The binder covered a mixed surface on beta-hydroxyacyl-ACP dehydratase from Caulobacteraceae: a strand carrying two arginines, a helix with both aliphatic and acidic side chains, and a loop rich in histidine and proline. All structures and binding effects described here came from computation, not from measurement.

Target sequence: MTSAFTINPDHPALPGHFPGNPVAPGVVVVEHLIDALARAHPGRVCTGVRRMKFLRLLRPGETVQVSFGEAKADGITVKASVAGEPLVDGRLSLAPV

Starting minibinder, 63 residues: MKYFLRIGKHTLELTEEEYERYHREFFNPPLAPPNMSVEEFREWARENGYENFLKYAEFLEEQ

Structure prediction before any mutation:
């Protein structure tokens, strides 16, 4: 299952990161992945991050495509890309709500 | 000791190893010296005009 998000240029974590070259911090990307997970699997909650690999920088305004692997009792893999370029390869831990 | 990451409205529990790794990796710190502690990063962020980030995300230790 896939979904998409874009980082709002006014996101509160962007000021100062970095002057003249806005780049989304990794925690902002993780926030959006957790929100996407909650929409895709409403009976589950993310409890931790077991792996998170950032494969490129993300700028505000770029559209991120998110796909999740099979949801298992303890976790789920996540992949994200921008225009076909890999952005994230990760795994989130899960628990029932 | 328990280790947490608060990101916006989410709170995640981390192992100690994850806490130390993600503190460095998730802030993407080309603006910060390597091997900063969490407290050193907070001080650096205040000194370098990055304090709004600290309101958004926080790495926390309990006990």
């Amino acid at each position: 299952m896939t979904s998409a998000f874009t980082i709002n240029p006014d996101h509160p974590a962007l000021p100062g990161h970095f002057p003249g070259n806005p780049v989304a911090p990794g925690v902002v990307v993780v926030e959006h992945l957790i929100d996407a997970l909650a929409r895709a699997h409403p009976g589950r909650v993310c409890t931790g991050v077991r792996r998170m690999k950032f494969l490129r920088l993300l700028r505000p305004g770029e559209t991120v495509q998110v796909s999740f692997g099979e949801a298992k009792a303890d976790g789920i893999t996540v992949k994200a890309s921008v225009a076909g370029e890999p952005l994230v390869d990760g795994r989130l831990s899960l628990a029932p709500v | 000791m328990k280790y947490f990451l608060r990101i916006g409205k989410h709170t995640l529990e981390l192992t100690e190893e994850e806490y130390e790794r993600y503190h460095r990796e998730f802030f993407n710190p080309p603006l910060a010296p390597p091997n900063m502690s969490v407290e050193e990063f907070r001080e650096w962020a205040r000194e370098n005009g990055y304090e709004n980030f600290l309101k958004y995300a926080e790495f926390l230790e309990e006990q």

In the starting model, the binder's second strand ran alongside target Thr47, and its first helix lay against target Val49 and Arg50 and reached Gly26 and Val27. Its third helix covered the target's loop around His11 and helix around Glu31. Each trial was made on the best design so far, called the parent, and compared with it. Mutations always refer to the binder.

Trial 1 introduced Leu12His and Glu18Asp, and the result was a large decline in predicted binding. In the parent, binder Leu12 sat on the second strand against target Ile34, Cys46, Thr47 and Gly48, while Glu18, on the binder's first helix, formed a salt bridge with target Arg50. The variant could not be placed reliably, so its contacts were unknown. Histidine may have been too polar for the patch, or aspartate too short for the bridge. The starting design remained the parent.

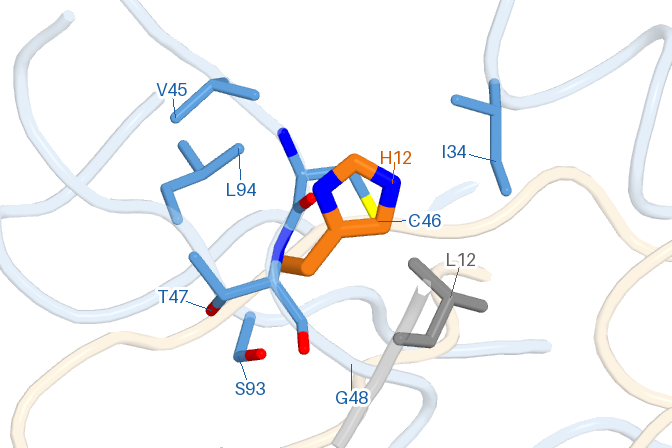
Leu12His laid onto the parent's pose, with the old side chain gray, the new one orange and target residues, including Ile34, Cys46, Thr47 and Gly48, blue. These views use one predicted model apiece and draw its polar contacts as dashes; some don't hold up in repeat predictions, and the text doesn't count them.

When Pro30Glu and Val38Ile were made in trial 2, the binder's predicted affinity climbed sharply. Pro30, in a binder loop, had rested on target Phe18, whereas the glutamate found no lasting partner. Position 38, on the second helix, had none before or after. The gains lay elsewhere: binder Phe27 met target His17, binder Tyr50 reached target Phe18, and binder Tyr56 traded a hydrogen bond to the target's Val27 backbone for one to its His11. Removing the proline may have let neighboring rings settle, or isoleucine may have improved the binder's own packing. Both mutations were carried forward.

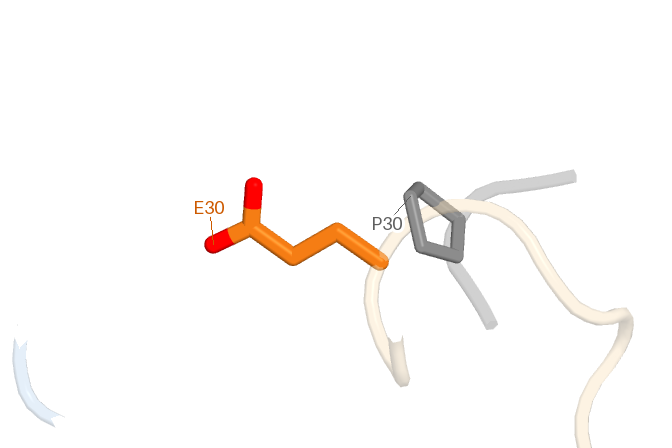
Pro30Glu, with the old binder laid onto the new pose and no target residue near enough to draw.

In trial 3, Ala32Val and Ala45Gln weakened modelled binding to the target. Neither the loop position 32 nor the second-helix position 45 held a steady contact with the target, before or after. Binder Tyr56 shifted from target Pro12 toward Val27, which hardly explained the loss. The pair was dropped.

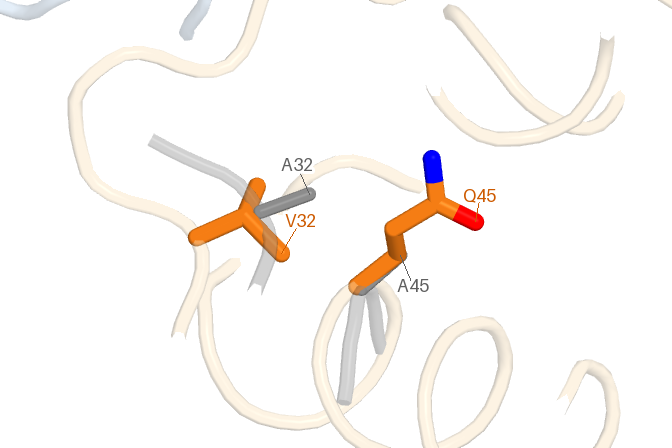
Ala32Val and Ala45Gln, with no target residue near enough to draw.

Trial 4 introduced Ala45Gln alone, and what followed was a steep decline in computed binding. The glutamine again stayed off the target, and binder Tyr56 lost its hydrogen bond to target His11. The cause may have been indirect, such as a larger side chain disturbing the binder's helices. Since the preceding pair had fared less badly, Ala32Val may have softened the damage. The parent was kept.

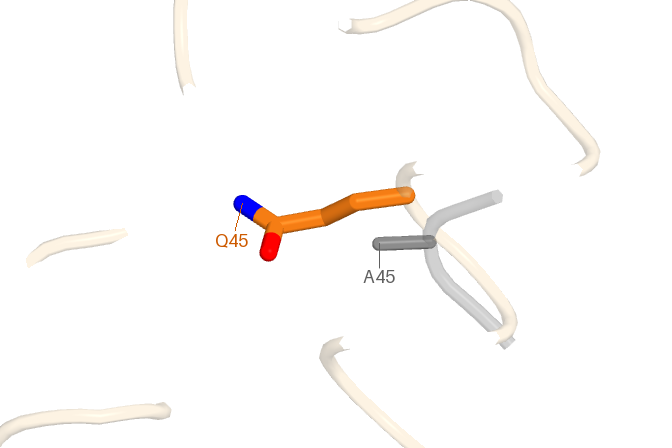
Ala45Gln, with no target residue within drawing range.

With Leu31Phe in trial 5, predicted affinity rose. Both side chains reached from the binder's loop to target Phe18, and no other contact changed. The gain probably came from a better fit to the same partner, since a phenyl ring offers a broader surface than leucine and can pair with another aromatic ring. The mutation joined Pro30Glu and Val38Ile in the parent.

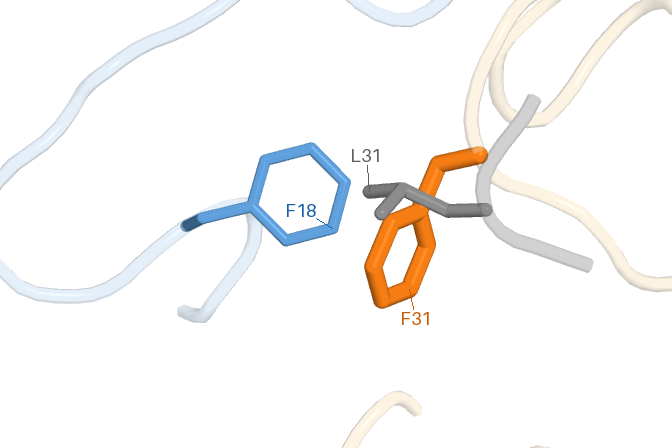
Leu31Phe beside target Phe18.

Glu18Asp and Pro29His, in trial 6, greatly weakened predicted binding. Aspartate, one carbon shorter than glutamate, lost the salt bridge and only grazed target Val49, Arg50 and Arg51. Nearby, binder Glu13 and Tyr22 lost hydrogen bonds to that stretch, and binder Arg21 came close to the like charge of target Lys53. The new loop histidine touched target Phe54, where proline had made no steady contact. Lost reach at position 18 was a plausible cause, though the loop change could also have contributed. Neither was kept.

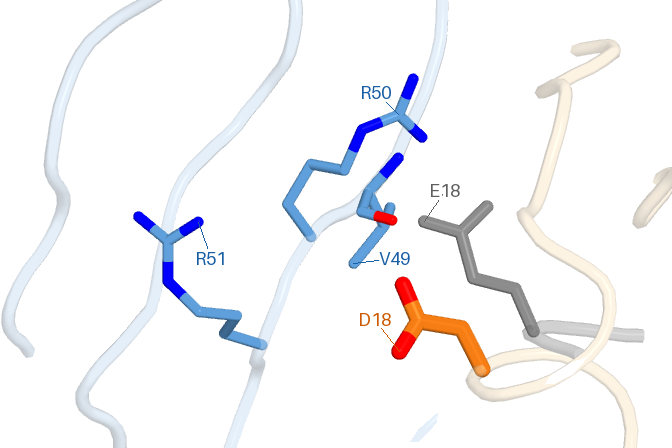
Glu18Asp beside target Val49, Arg50 and Arg51.

Introducing Gly8Ala and Glu18His in trial 7 brought a large drop in modelled binding. Loop position 8 only brushed target Glu31 in either form. Binder His18 lay against target Arg51 and Met52 but, being largely uncharged, did not replace the salt bridge. The binder's second strand also rearranged, with the Glu13 backbone bonding to target Val49 instead of Arg50, and binder Leu12 leaving target Thr47. The new contacts apparently did not repay the losses, and the parent stood.

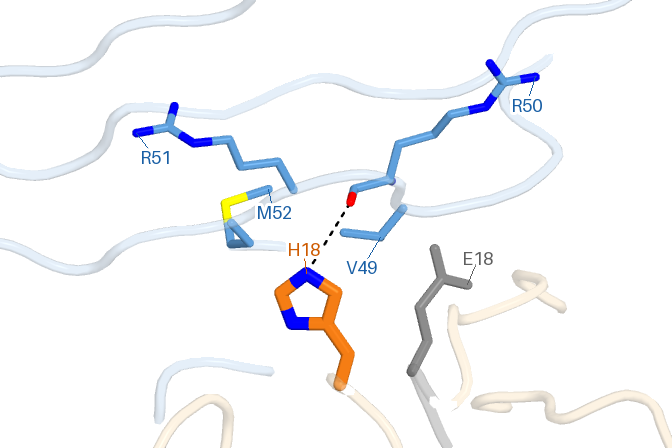
Glu18His with target Val49, Arg50, Arg51 and Met52.

Where Phe27Val was made, in trial 8, the binder's computed affinity fell. Phe27, at the end of the binder's first helix, had lain against target His17 and Phe18, with a backbone hydrogen bond to the histidine. Valine merely skimmed target Pro25 and Gly26, and binder Phe31 and Tyr50 both lost target Phe18 as well. This single change suggested that the ring organized an aromatic cluster that a short, branched side chain could not support. Phenylalanine stayed.

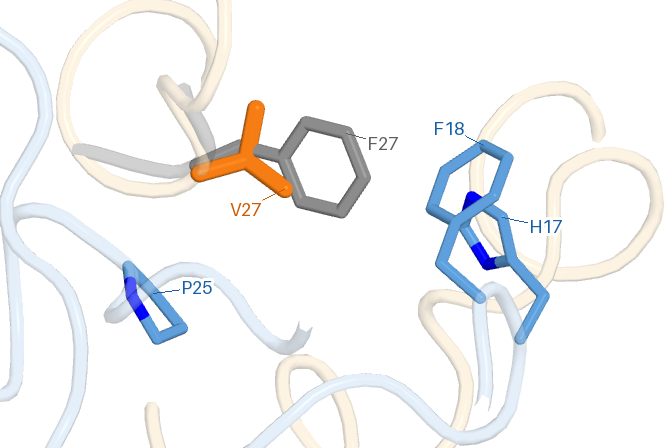
Phe27Val with target His17, Phe18 and Pro25.

In trial 9, Tyr22Phe and Ala57Val weakened predicted binding severely. On the binder's first helix, Phe22 still touched target Val49, but without a hydroxyl it lost tyrosine's hydrogen bonds to the backbone of target Val49 and Arg50. Loop position 57 contacted target Val27 as either alanine or valine. The missing bonds were the likelier cause, although crowding by valine could not be excluded. Both mutations were discarded.

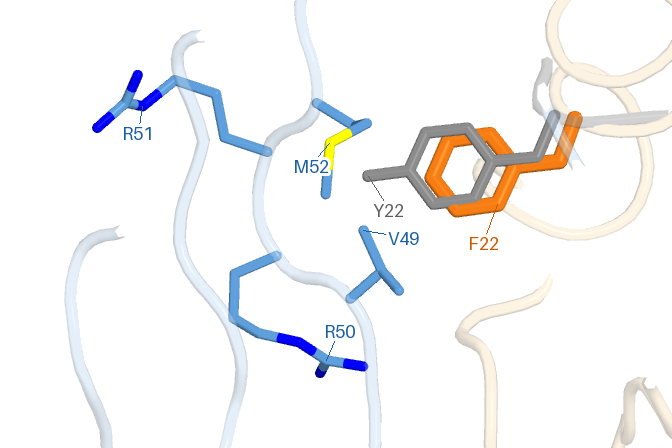
Tyr22Phe alongside target Val49, Arg50, Arg51 and Met52.

Trial 10 introduced Phe26Asn and produced a large decline in expected binding. Phe26, on the binder's first helix, had nestled among target Val27, Val30, Met52 and Phe54 while its backbone bonded to that of target Gly26 and Val27. Asparagine scarcely reached target Val27, the binder shifted, and its Phe27 came away from target His17 and Phe18. A small polar amide seemed unable to anchor the helix in this hydrophobic pocket, and the parent was retained.

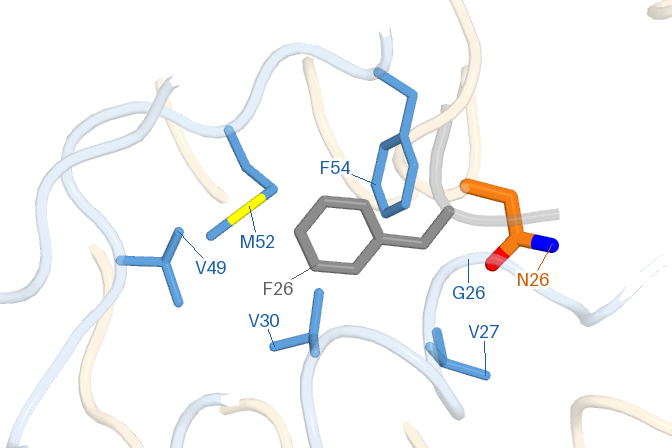
Phe26Asn among target Gly26, Val27, Val30, Met52 and Phe54.

Once Glu18Leu and Tyr56His were made in trial 11, predicted affinity dropped steeply. Binder Leu18 touched target Val49 but had no charge to offer target Arg50. On the binder's third helix, His56 kept tyrosine's hydrogen bond to target Glu31 and its contacts with target His11 and Ala13, but no longer packed against Pro12 or Glu31. The binder moved, and its Tyr22 lost hold of target Val49. Either the lost charge or the smaller ring could have been responsible, and neither change was adopted.

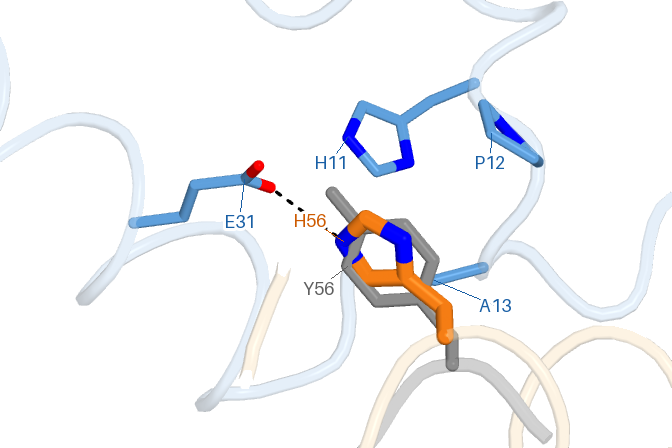
Tyr56His with target His11, Pro12, Ala13 and Glu31.

His10Ile and Phe26Ile, in trial 12, greatly weakened computed binding. On the binder's second strand, Ile10 kept the contact with target Ile34 but lost histidine's hydrogen bond to target Asp35. Binder Ile26 preserved the backbone bonds to target Gly26 and Val27, yet fell short of Val30, Met52 and Phe54. The pocket may have needed size as well as hydrophobicity, though the two losses could not be separated. The parent was unchanged.

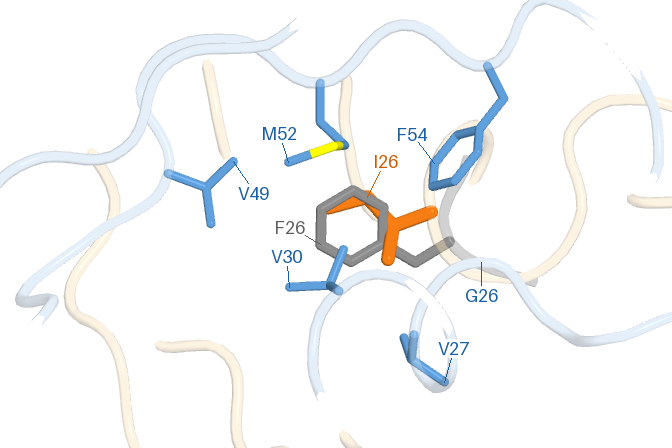
Phe26Ile among target Gly26, Val27, Val30, Met52 and Phe54.

Introducing Glu13Arg and Phe27Arg in trial 13 gave much poorer predicted binding. Binder Arg13 still paired its backbone with target Thr47, but lost the backbone hydrogen bond to target Arg50. Binder Arg27 left target Phe18 and only grazed His17. A positive charge near the target's arginines may have been unfavorable, and losing the ring at position 27 had already been costly with valine. The pair was set aside.

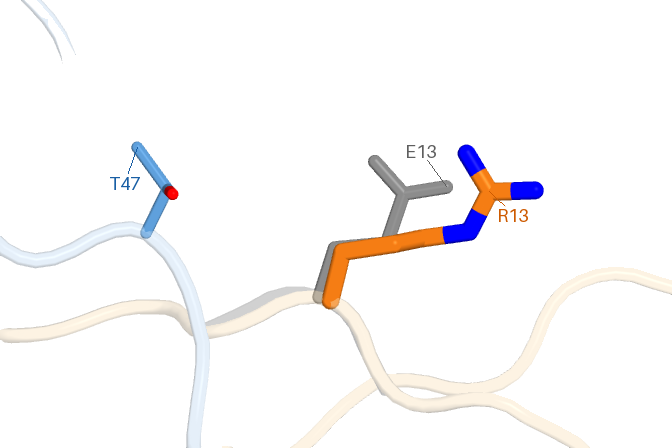
Glu13Arg beside target Thr47.

With Glu18Tyr and Phe53Tyr in trial 14, modelled affinity declined. Binder Tyr18 gave up the salt bridge, leaned on target Arg51 and bonded to the backbone of target Met52, while the binder's second strand rearranged as it had with Glu18His. On the third helix, binder Tyr53 kept phenylalanine's contacts with target Pro25 and Val27. The new hydrogen bond may explain why this variant lost less than the others changed at position 18, but each had a different companion mutation. The parent stayed.

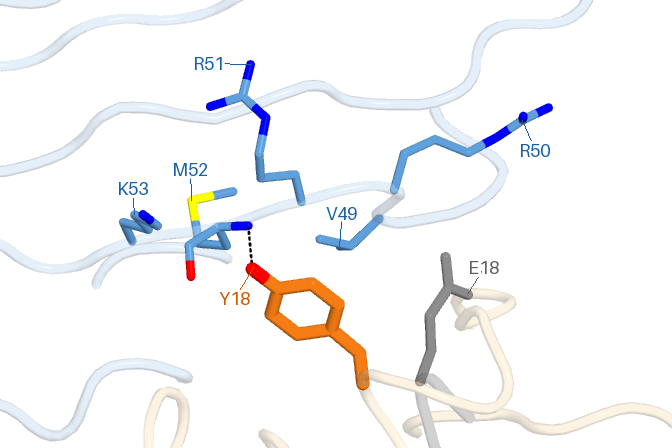
Glu18Tyr along target Val49 through Lys53.

In trial 15, Phe27Tyr and Tyr56Phe weakened predicted binding by a wide margin. Though still aromatic, binder Tyr27 lost target His17 and Phe18 and hardly reached Pro25 and Gly26, and binder Tyr50 also left target Phe18. Binder Phe56 gained packing against target Val27 and Val28 but lost Pro12 and the hydrogen bond to Glu31. A hydroxyl may have been unwelcome at one site, missed at the other, or both. Neither mutation was carried forward.

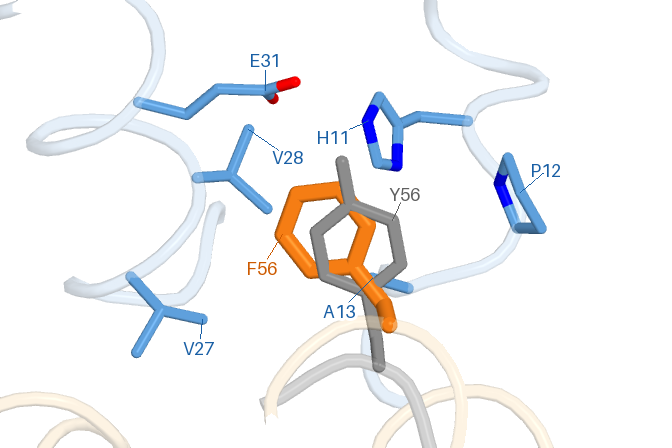
Tyr56Phe with target His11, Pro12, Ala13, Val27, Val28 and Glu31.

Trial 16 introduced Leu12Gln and Glu30Phe, and the outcome was a large fall in computed binding. In the parent, binder Leu12 had covered the patch between target Ile34 and Gly48, while binder Glu30 only brushed target Leu57. No dependable pose emerged for the variant. As with Leu12His, a polar side chain may have suited the patch poorly, but the new loop ring was also suspect. The parent was kept.

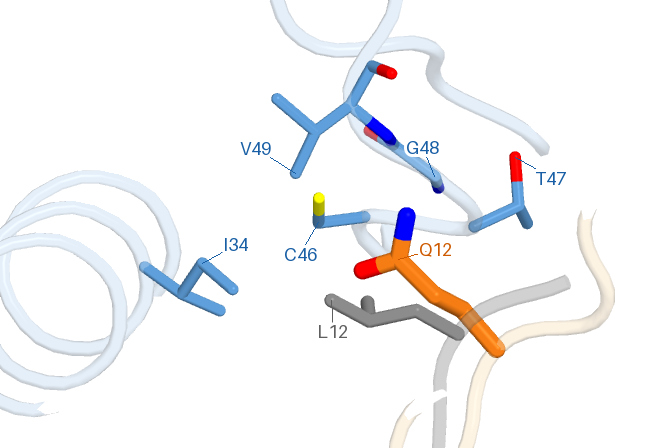
Leu12Gln laid onto the parent's pose, with target Ile34 and Cys46 through Val49.

Where Glu30Tyr and Asn52Ile were made, in trial 17, predicted affinity fell sharply. Both binder residues had been marginal, with Glu30 near target Leu57 and the third helix's Asn52 near target Pro12, Ala13 and Pro15. The variant's placement was uncertain, and those light contacts did not explain the loss. More hydrophobic side chains at the rim may have disturbed the binder's own shape. Both were rejected.

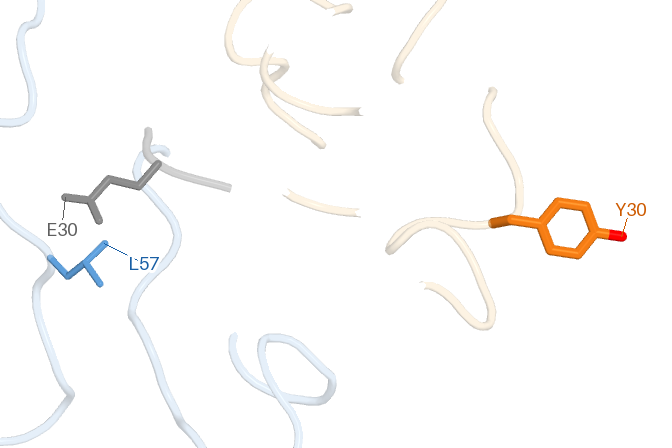
Glu30Tyr laid onto the parent's pose, beside target Leu57.

Tyr22Lys and Tyr56Phe, in trial 18, greatly weakened modelled binding. Binder Lys22 held no contact, giving up tyrosine's packing on target Val49 and its bonds to the target backbone. Binder Phe56 again lacked the hydrogen bond to target Glu31, and binder Phe26 lost target Met52. A flexible cation was probably a poor match beside the target's arginines, though either mutation could have done the harm. The parent stood.

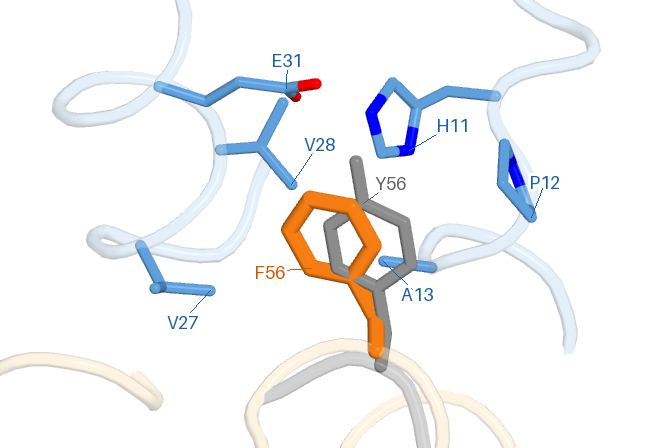
Tyr56Phe surrounded by target His11, Pro12, Ala13, Val27, Val28 and Glu31.

Introducing His10Phe and Glu13Leu in trial 19 led to a large decline in predicted binding. In the parent's second strand, His10 had bonded to target Asp35, and the binder's Glu13 backbone to target Thr47 and Arg50. The variant had no trustworthy pose from which to read contacts. Phenylalanine could not have supplied histidine's hydrogen bond, and leucine removed a negative charge near a basic stretch, so either may have mattered. Neither was kept.

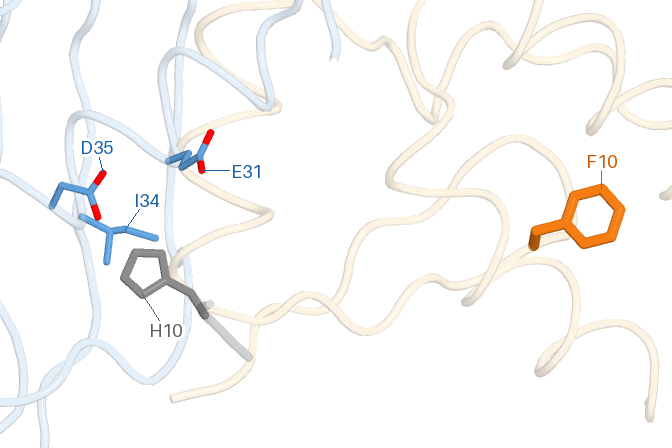
His10Phe laid onto the parent's pose, with target Glu31, Ile34 and Asp35.

The best design overall was the one from trial 5, carrying Pro30Glu, Leu31Phe and Val38Ile. It was predicted to bind far better than the start, with a confidently modelled interface.

Final sequence: MKYFLRIGKHTLELTEEEYERYHREFFNPEFAPPNMSIEEFREWARENGYENFLKYAEFLEEQ

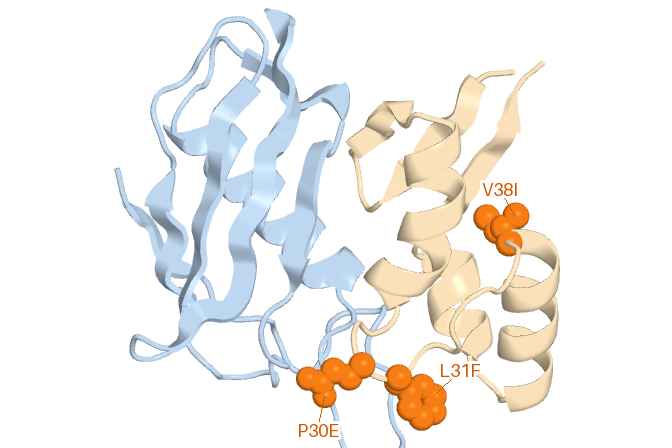
The final complex, with the target pale blue, the binder pale orange and the side chains of Pro30Glu, Leu31Phe and Val38Ile as orange spheres.

The predictions favored a binder with an aromatic center. Single mutations supported phenylalanine at binder position 26, filling the pocket of target Val27, Val30, Met52 and Phe54, and at positions 27 and 31, gathered around target Phe18. Paired mutations pointed less directly to the surrounding binder residues: leucine at 12 against target Ile34, histidine at 10 for target Asp35, a full-length glutamate at 18 for target Arg50, and tyrosines at 22 and 56, whose hydroxyls reached the target's backbone and its Glu31, respectively. Binder Glu13 supplied strand pairing with target Thr47, and binder Glu30 and Ile38 were favored together.

The predictions went against smaller or more polar side chains in the aromatic center, and against variants that removed the surrounding hydrogen bonds or salt bridge or placed a ring at binder position 30. They also preferred alanine to glutamine at binder position 45, even though neither held a contact with the target.